Antibody Recognition of a Mixed Polar and Nonpolar Surface on a DUF6894 Protein

The site on the DUF6894 domain-containing protein from Microvirga posed a problem of mixed chemistry. Its strands exposed valine, methionine and tyrosine beside arginines, while the adjoining loops carried aspartates. An antibody Fv had to cover the nonpolar groups without stripping water from polar ones and leaving them unpaired. All structures and effects described here were predicted, and none was measured.

Target sequence: MPRFFFDTYDGDSLVTDDEGLELGDLEAAKIEAQTTLPHMARDKLPDADQRVFMVSVRDEAGQVVMRLALTMVVEYPSQTPK

Starting Fv: VH: DVQLQESGPSLVKPSQTLSLTCSVTGDSRGADPWSWIRKFPGNRLEYMGYVSSKGEAYYNPSLKSRISITRDTSKNQYYLDLNSVTTEDTATYYCANGYRGYWGQGTLVTVSA VL: DIVLTQSPATLSVTPGNSVSLSCRASQSVLNLLHWYQQKSHESPRLLIKAASILESGIPSRFSGSGSGTDFTLSINSVETEDFGMYFCQQENMGLYTFGGGTKLEIK

In silico complex, binder last:
Amino acid sequence: MPRFFFDTYDGDSLVTDDEGLELGDLEAAKIEAQTTLPHMARDKLPDADQRVFMVSVRDEAGQVVMRLALTMVVEYPSQTPK
Amino acid sequence: DVQLQESGPSLVKPSQTLSLTCSVTGDSRGADPWSWIRKFPGNRLEYMGYVSSKGEAYYNPSLKSRISITRDTSKNQYYLDLNSVTTEDTATYYCANGYRGYWGQGTLVTVSA
Amino acid sequence: DIVLTQSPATLSVTPGNSVSLSCRASQSVLNLLHWYQQKSHESPRLLIKAASILESGIPSRFSGSGSGTDFTLSINSVETEDFGMYFCQQENMGLYTFGGGTKLEIK
Repeated sequence: MPRFFFDTYDGDSLVTDDEGLELGDLEAAKIEAQTTLPHMARDKLPDADQRVFMVSVRDEAGQVVMRLALTMVVEYPSQTPK
Repeated sequence: DVQLQESGPSLVKPSQTLSLTCSVTGDSRGADPWSWIRKFPGNRLEYMGYVSSKGEAYYNPSLKSRISITRDTSKNQYYLDLNSVTTEDTATYYCANGYRGYWGQGTLVTVSA
Repeated sequence: DIVLTQSPATLSVTPGNSVSLSCRASQSVLNLLHWYQQKSHESPRLLIKAASILESGIPSRFSGSGSGTDFTLSINSVETEDFGMYFCQQENMGLYTFGGGTKLEIK
């Protein structure tokens, strides 16, 4: 089974995955990354008016094969200028 | 109101270390990374790197061998050290909070013999 | 190693007309593309975040669009205070890259 590595960024800290996971294919890696993003958001938010959470998926050659982002943005569409 | 002020020497000689301080005043949450960016003559912007809320630094690969970014959370200060400077390091240096779009006023540093 | 290419390098416009500025990424940046304005002797000012979200306090004549590799900043009915430099910026795992800029100047 191929091994995939999941580097994570919670908008502040970058954590490099040196261990990885053996998964059947890229679709399985996508599902793993999609599961990770909400957990980072729950642990970090509420925080600011903008926060980005990212997962960068690498293969065994070290090549990035997928990037995922979960972005939270606060917008005040009718707000008078400060 | 958050205010950012860069400070340090305006003139540095080649081969020396450029050292700058960013002082942040006002209501800082402290949970954000703080970045250094520079603008060269000719209006090119270069992102230099950042330091996380936990004090971990992440650098532009082009600078990795000569850059150090640190913070002192108790003083709300952020530091840039750039070693072995050349005239090509002449630029306006900014500290910034990437998520809030806050930028300091910038400080011009000239590297000249 | 993501490169942002902005075009045109200079854009001359008569106030009141509309313009579009282009930013192209060498590889996908998802929607993590931001736009900054910098006027002479000022610090950069965030205009658009996440490709299309207008920053608080920015006039509604500014708008952004695009995703992946092709992004556009549009200014409807350019005003005299809009002249200056415009930069796109991408983020990838906390590290940023800027485009080379577009100078918006009076025709």

Residues were numbered sequentially along each chain, not by an antibody convention. In the starting model, heavy-chain Tyr50 and Ser53 hydrogen-bonded to target Asp12, and heavy-chain Tyr99 lay against target Gly11 and Gln50 to Val52. The light chain covered the neighbouring strands.

1. Substitution of light-chain glutamate 91 to asparagine was predicted to be neutral. Glutamate had only grazed target Val52, and asparagine made similarly marginal contacts with Tyr9, Val52, Met54 and Arg67. Although light-chain Lys49 gained a hydrogen bond to the backbone of target Val74, the starting design remained the current lead.

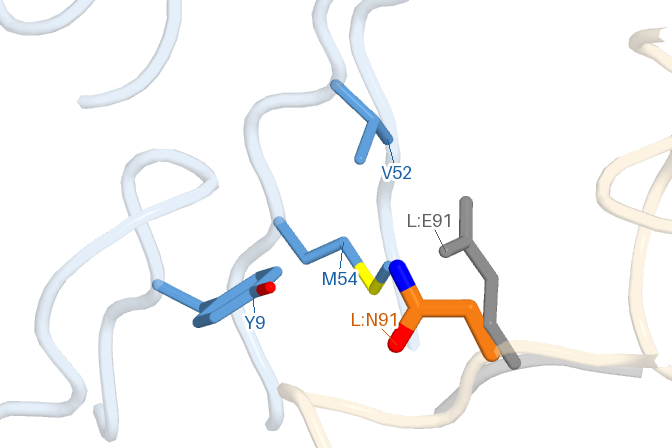
Light-chain glutamate 91 to asparagine, with the old side chain in gray, the new in orange, and target Tyr9, Val52 and Met54 in blue. Throughout, dashed lines are the polar contacts of just the one model drawn; only those that persist from model to model count as bonds in the text.

2. A design combining heavy-chain alanine 31 to lysine and aspartate 32 to histidine with light-chain leucine 32 to phenylalanine and asparagine 92 to glycine ranked far worse and was discarded. The leucine had rested on target Val52 and Met54, whereas the other three residues had been peripheral. The larger ring may have crowded that patch, but the complex could not be modelled reliably, and no single substitution could be blamed.

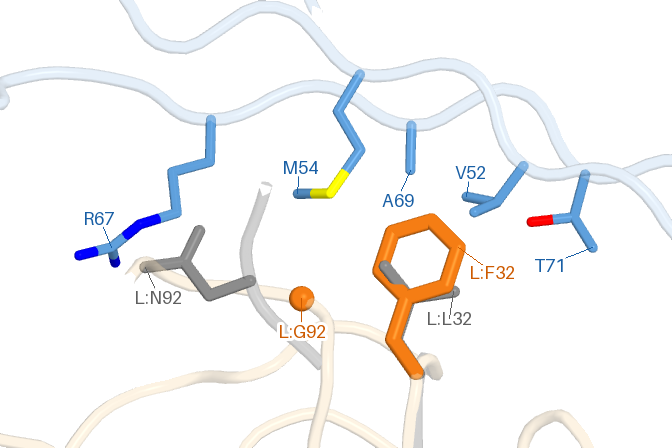
Light-chain leucine 32 to phenylalanine and asparagine 92 to glycine, overlaid on the earlier pose near target Val52, Met54 and Arg67.

3. Heavy-chain proline 33 to lysine and tyrosine 99 to serine, together with light-chain asparagine 92 to alanine and methionine 93 to isoleucine, were predicted to impair binding. The proline had contacted target Asp12, and the methionine had spanned target Asp7, Thr8, Tyr9, Leu14, Met54 and Ser56. Losing this flexible side chain and the tyrosine ring plausibly disrupted packing, although no dependable binding geometry emerged to confirm it. The current lead was retained.

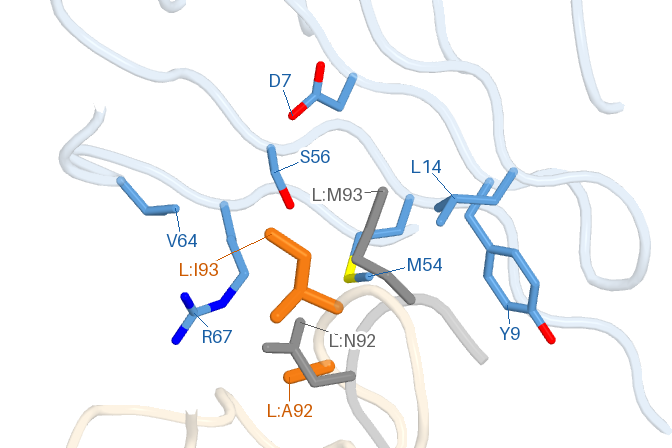
Light-chain methionine 93 to isoleucine and asparagine 92 to alanine, with target Tyr9, Leu14, Met54 and Arg67.

4. Changing heavy-chain lysine 54 to serine left predicted binding about the same and was not adopted. Lysine had brushed target Asp12 and Ser13, and serine brushed only Ser13. The positive charge apparently contributed little despite the nearby aspartate.

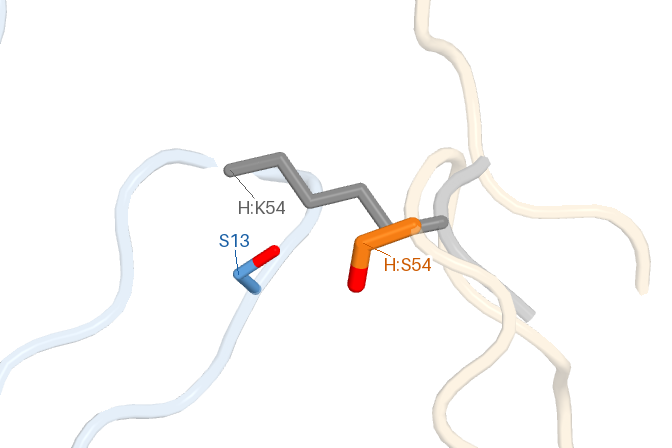
Heavy-chain lysine 54 to serine, beside target Ser13.

5. Light-chain serine 56 to arginine and asparagine 92 to aspartate were together expected to enhance affinity, and this design became the current lead. Serine had scarcely reached target Gln79, whereas the longer arginine lay against Tyr76. The aspartate made only light contact with target Met54 and Arg67, though its charge complemented the latter. Elsewhere, heavy-chain Arg29 engaged target Asp47, and light-chain Lys49 bonded to the backbone of target Val74. The contributions of the two substitutions could not be separated.

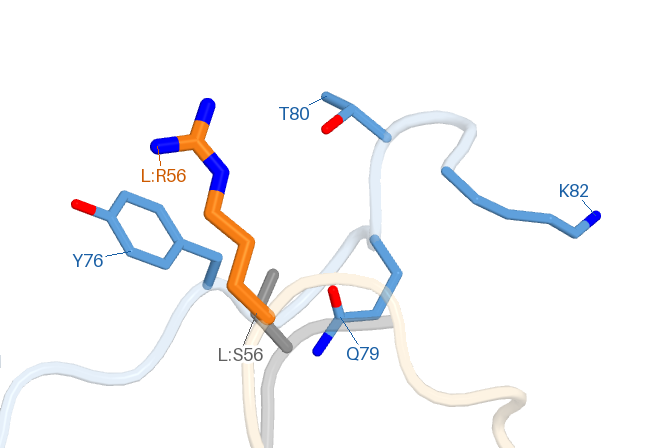
Light-chain serine 56 to arginine, with target Tyr76 and Gln79.

6. Light-chain leucine 32 to asparagine was predicted to be deleterious, leaving the current lead in place. Nonpolar contact with target Val52 and Met54 gave way to a hydrogen bond with Thr71. In this background the lost packing seemingly outweighed the polar gains, which also included a salt bridge from heavy-chain Arg100 to target Asp47 and a hydrogen bond from light-chain Glu91 to target Tyr9.

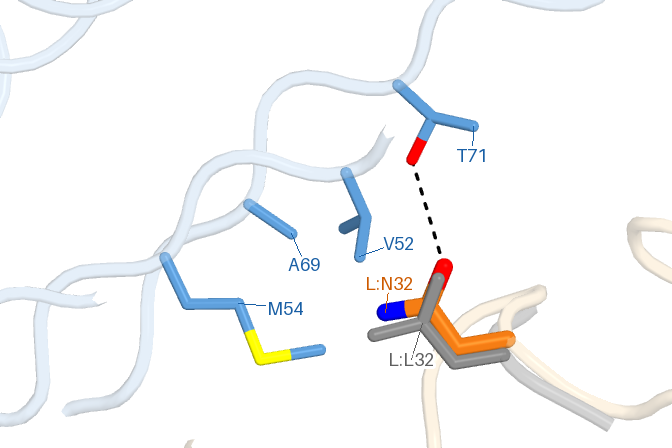
Light-chain leucine 32 to asparagine, among target Val52, Met54, Ala69 and Thr71.

7. Heavy-chain aspartate 32 to glycine, combined with light-chain leucine 30 to phenylalanine, leucine 32 to asparagine and glutamate 91 to asparagine, was predicted to improve binding. On the light chain, Phe30 covered target Arg67, Leu68 and Ala69, where leucine had hardly reached Ala69; Asn32 kept contact with target Met54; and Asn91 hydrogen-bonded to target Tyr9. Glycine removed a negative charge near target Asp47, which exchanged heavy-chain Arg29 for Arg100 as its salt-bridge partner. Broader packing and reduced repulsion were both plausible causes, and all four substitutions were carried forward.

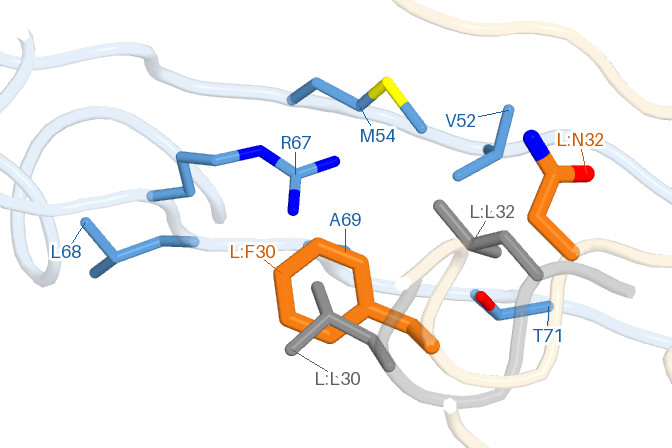
Light-chain leucine 32 to asparagine and leucine 30 to phenylalanine, with target Met54, Arg67, Leu68, Ala69 and Thr71.

8. With heavy-chain tyrosine 99 to threonine and light-chain methionine 93 to histidine, the design ranked worse and was set aside. The tyrosine had bonded to the backbone of target Gly11 and rested against Gln50 and Arg51, while the methionine had covered the patch around target Tyr9. The antibody now docked differently, with threonine skimming target Thr16 and histidine skimming Gln63, Val64 and Arg67. One or both original residues probably helped fix its orientation.

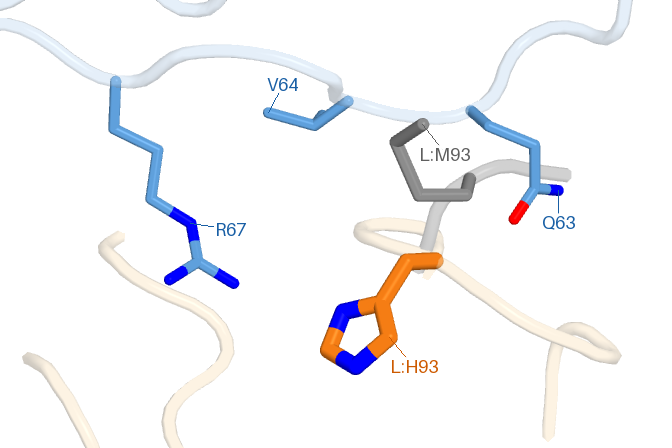
Light-chain methionine 93 to histidine, with the earlier binder overlaid on the new pose near target Gln63, Val64 and Arg67.

9. Heavy-chain tyrosine 99 to histidine, with light-chain lysine 49 to arginine, isoleucine 53 to histidine and methionine 93 to isoleucine, was expected to reduce affinity greatly. Besides altering the two positions just described, this design replaced residues that had jointly contacted target Gln50 and Val73 to Glu75. No trustworthy placement of the antibody was obtained, so the loss could not be apportioned, and the current lead stood.

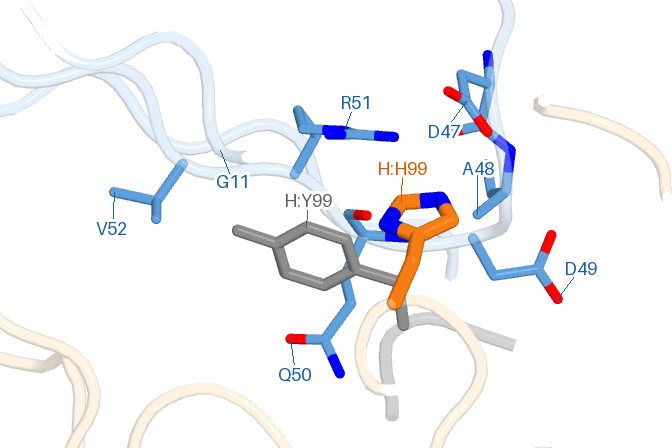
Heavy-chain tyrosine 99 to histidine, overlaid on the earlier pose near target Gly11, Gln50 and Arg51.

10. Heavy-chain arginine 29 to valine was predicted to be beneficial and entered the current lead. Neither residue held a persistent contact with the target. Light-chain Asn32 gained a hydrogen bond to target Thr71, which suggested an indirect adjustment, but the contacts did not explain how the benefit arose.

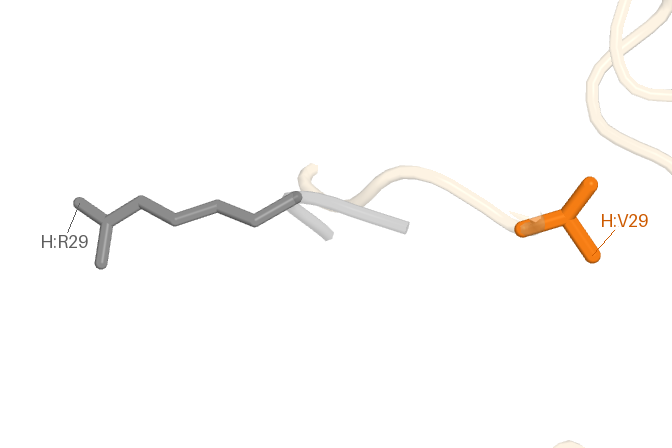
Heavy-chain arginine 29 to valine, with the earlier binder overlaid on the new pose and no target residue near enough to draw.

11. Reverting heavy-chain glycine 32 to aspartate and light-chain asparagine 91 to glutamate was predicted to be neutral, and neither reversion was kept. The aspartate approached the like charge of target Asp47 but also paired with Arg51, effects that may have cancelled. The glutamate preserved the hydrogen bond to target Tyr9 and added contact with Val52. These two positions, taken together, therefore seemed unlikely to account for the gain in design 7.

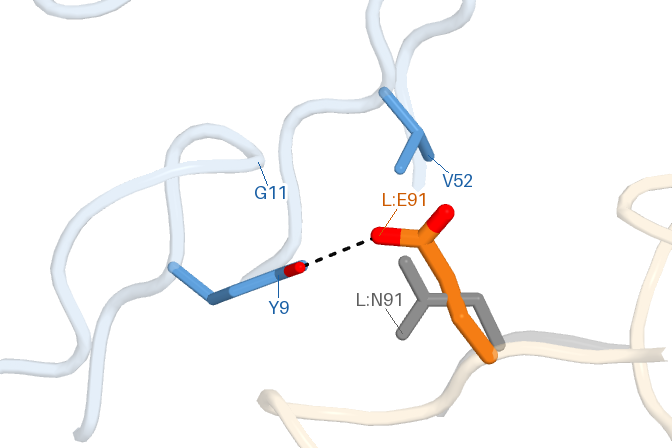
Light-chain asparagine 91 to glutamate, with target Tyr9, Gly11 and Val52.

12. Returning light-chain phenylalanine 30 to leucine was predicted to impair binding. Leucine still met target Leu68 and Ala69 but no longer covered Arg67, and light-chain Asn32 lost its packing against target Val52. This single substitution supported a contribution from the phenylalanine, probably because its broad ring could lie against the arginine side chain. The current lead kept it.

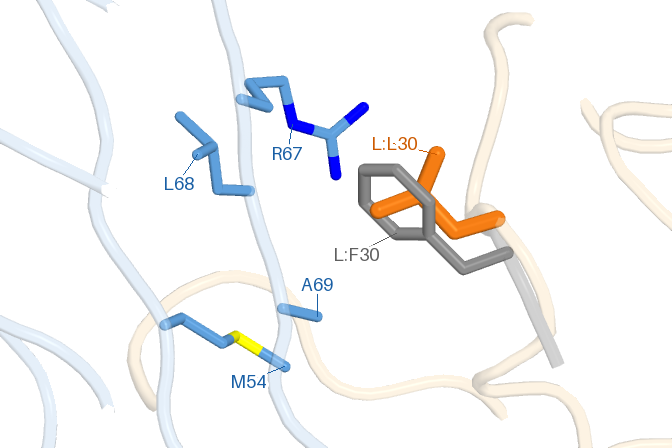
Light-chain phenylalanine 30 to leucine, beside target Arg67, Leu68 and Ala69.

13. The design carrying light-chain glycine 94 to phenylalanine ranked worse and was not retained. Glycine had been at the fringe of target Tyr9, whereas the ring pressed against both Tyr9 and Leu14. However, light-chain Asn91 lost its hydrogen bond to Tyr9, and light-chain Met93 lost its packing against target Asp7 and Thr8. The added bulk appeared to displace more useful interactions than it supplied.

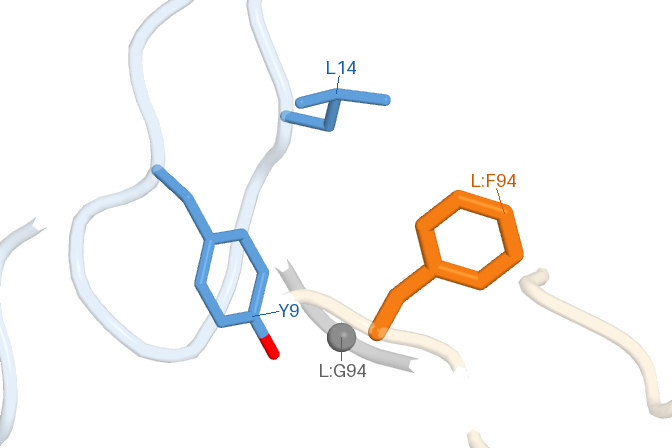
Light-chain glycine 94 to phenylalanine, with target Tyr9 and Leu14.

14. Light-chain phenylalanine 30 to leucine and asparagine 32 to leucine were predicted to be strongly deleterious, and the current lead was unchanged. Leu30 only grazed target Ala69, while Leu32 contacted target Val52 and Thr71 but could not hydrogen-bond to the threonine. The penalty exceeded that of design 12, implying that asparagine was now preferable at light-chain position 32, in contrast to design 6. The preference seemed to depend on the surrounding sequence, in a way the contacts did not resolve.

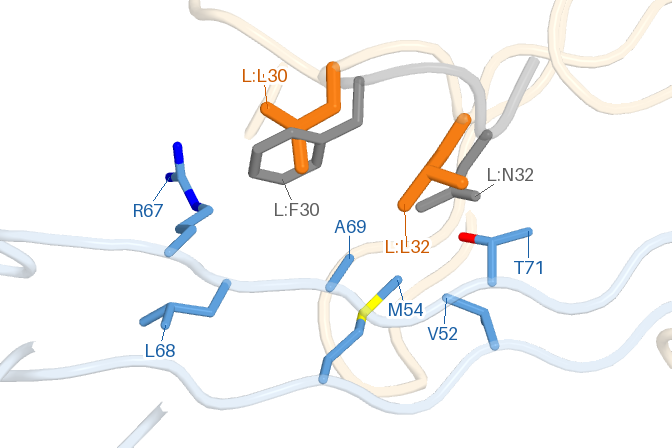
Light-chain asparagine 32 to leucine and phenylalanine 30 to leucine, with target Val52, Arg67, Ala69 and Thr71.

15. Heavy-chain tyrosine 58 to isoleucine and arginine 100 to asparagine had little effect on expected affinity and were not adopted. Isoleucine stayed against target Leu14 but lost the hydrogen bond to its backbone. Asparagine gave up the salt bridge to target Asp47 for faint contacts with Ala48 and Asp49. Both polar interactions may have offered little advantage over hydration of these loops.

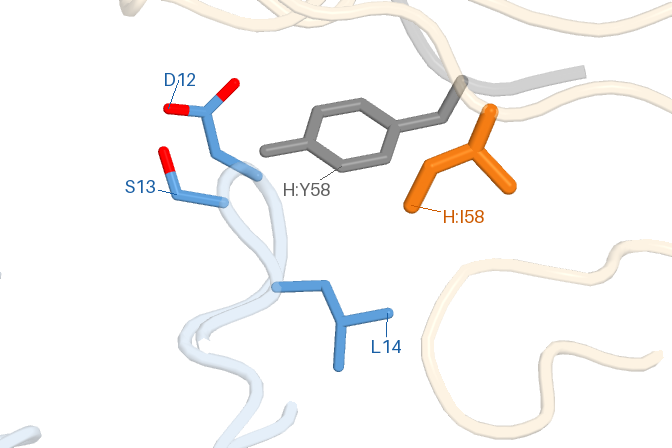
Heavy-chain tyrosine 58 to isoleucine, with target Asp12, Ser13 and Leu14.

Design 10 was the best overall and ranked far better than the start, with a confidently predicted interface. It carried heavy-chain Val29 and Gly32 and light-chain Phe30, Asn32, Arg56, Asn91 and Asp92.

Final Fv: VH: DVQLQESGPSLVKPSQTLSLTCSVTGDSVGAGPWSWIRKFPGNRLEYMGYVSSKGEAYYNPSLKSRISITRDTSKNQYYLDLNSVTTEDTATYYCANGYRGYWGQGTLVTVSA VL: DIVLTQSPATLSVTPGNSVSLSCRASQSVFNNLHWYQQKSHESPRLLIKAASILERGIPSRFSGSGSGTDFTLSINSVETEDFGMYFCQQNDMGLYTFGGGTKLEIK

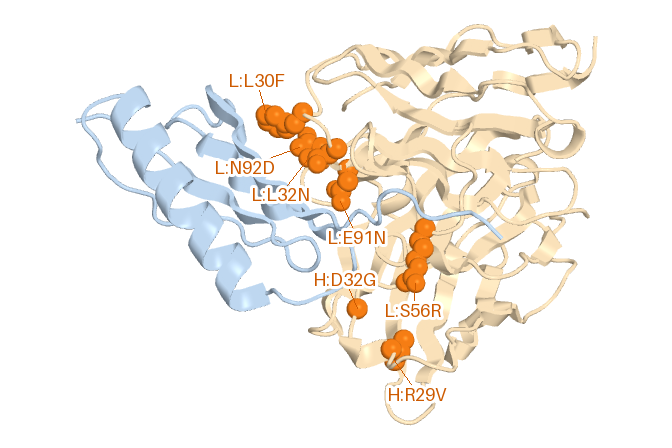
The final complex, with the target in pale blue, the Fv in pale orange and the substituted side chains as orange spheres.

The predictions favored an aromatic ring at light-chain position 30 over target Arg67 to Ala69 and, in the final background, a small amide at position 32 bonded to target Thr71. They also favored light-chain Arg56 and Asp92 as a pair, the former against target Tyr76 and the latter ultimately salt-bridged to Arg67. Heavy-chain Val29 was preferred to arginine without an evident contact.

The modelled core comprised flexible, nonpolar light-chain Met93 across target Tyr9, Leu14 and Met54, and aromatic heavy-chain Tyr99 against target Gly11, Gln50 and Arg51. Every design replacing them ranked worse, although they were always replaced together. Heavy-chain Tyr50 and Ser53, never varied, supplied hydrogen bonds to target Asp12, and light-chain Lys49 and Ile53 covered target Val73. Several charged positions tolerated change, but the predictions argued against adding bulk at light-chain position 94, exchanging the ring at light-chain position 30 for leucine, or replacing several well-packed residues at once.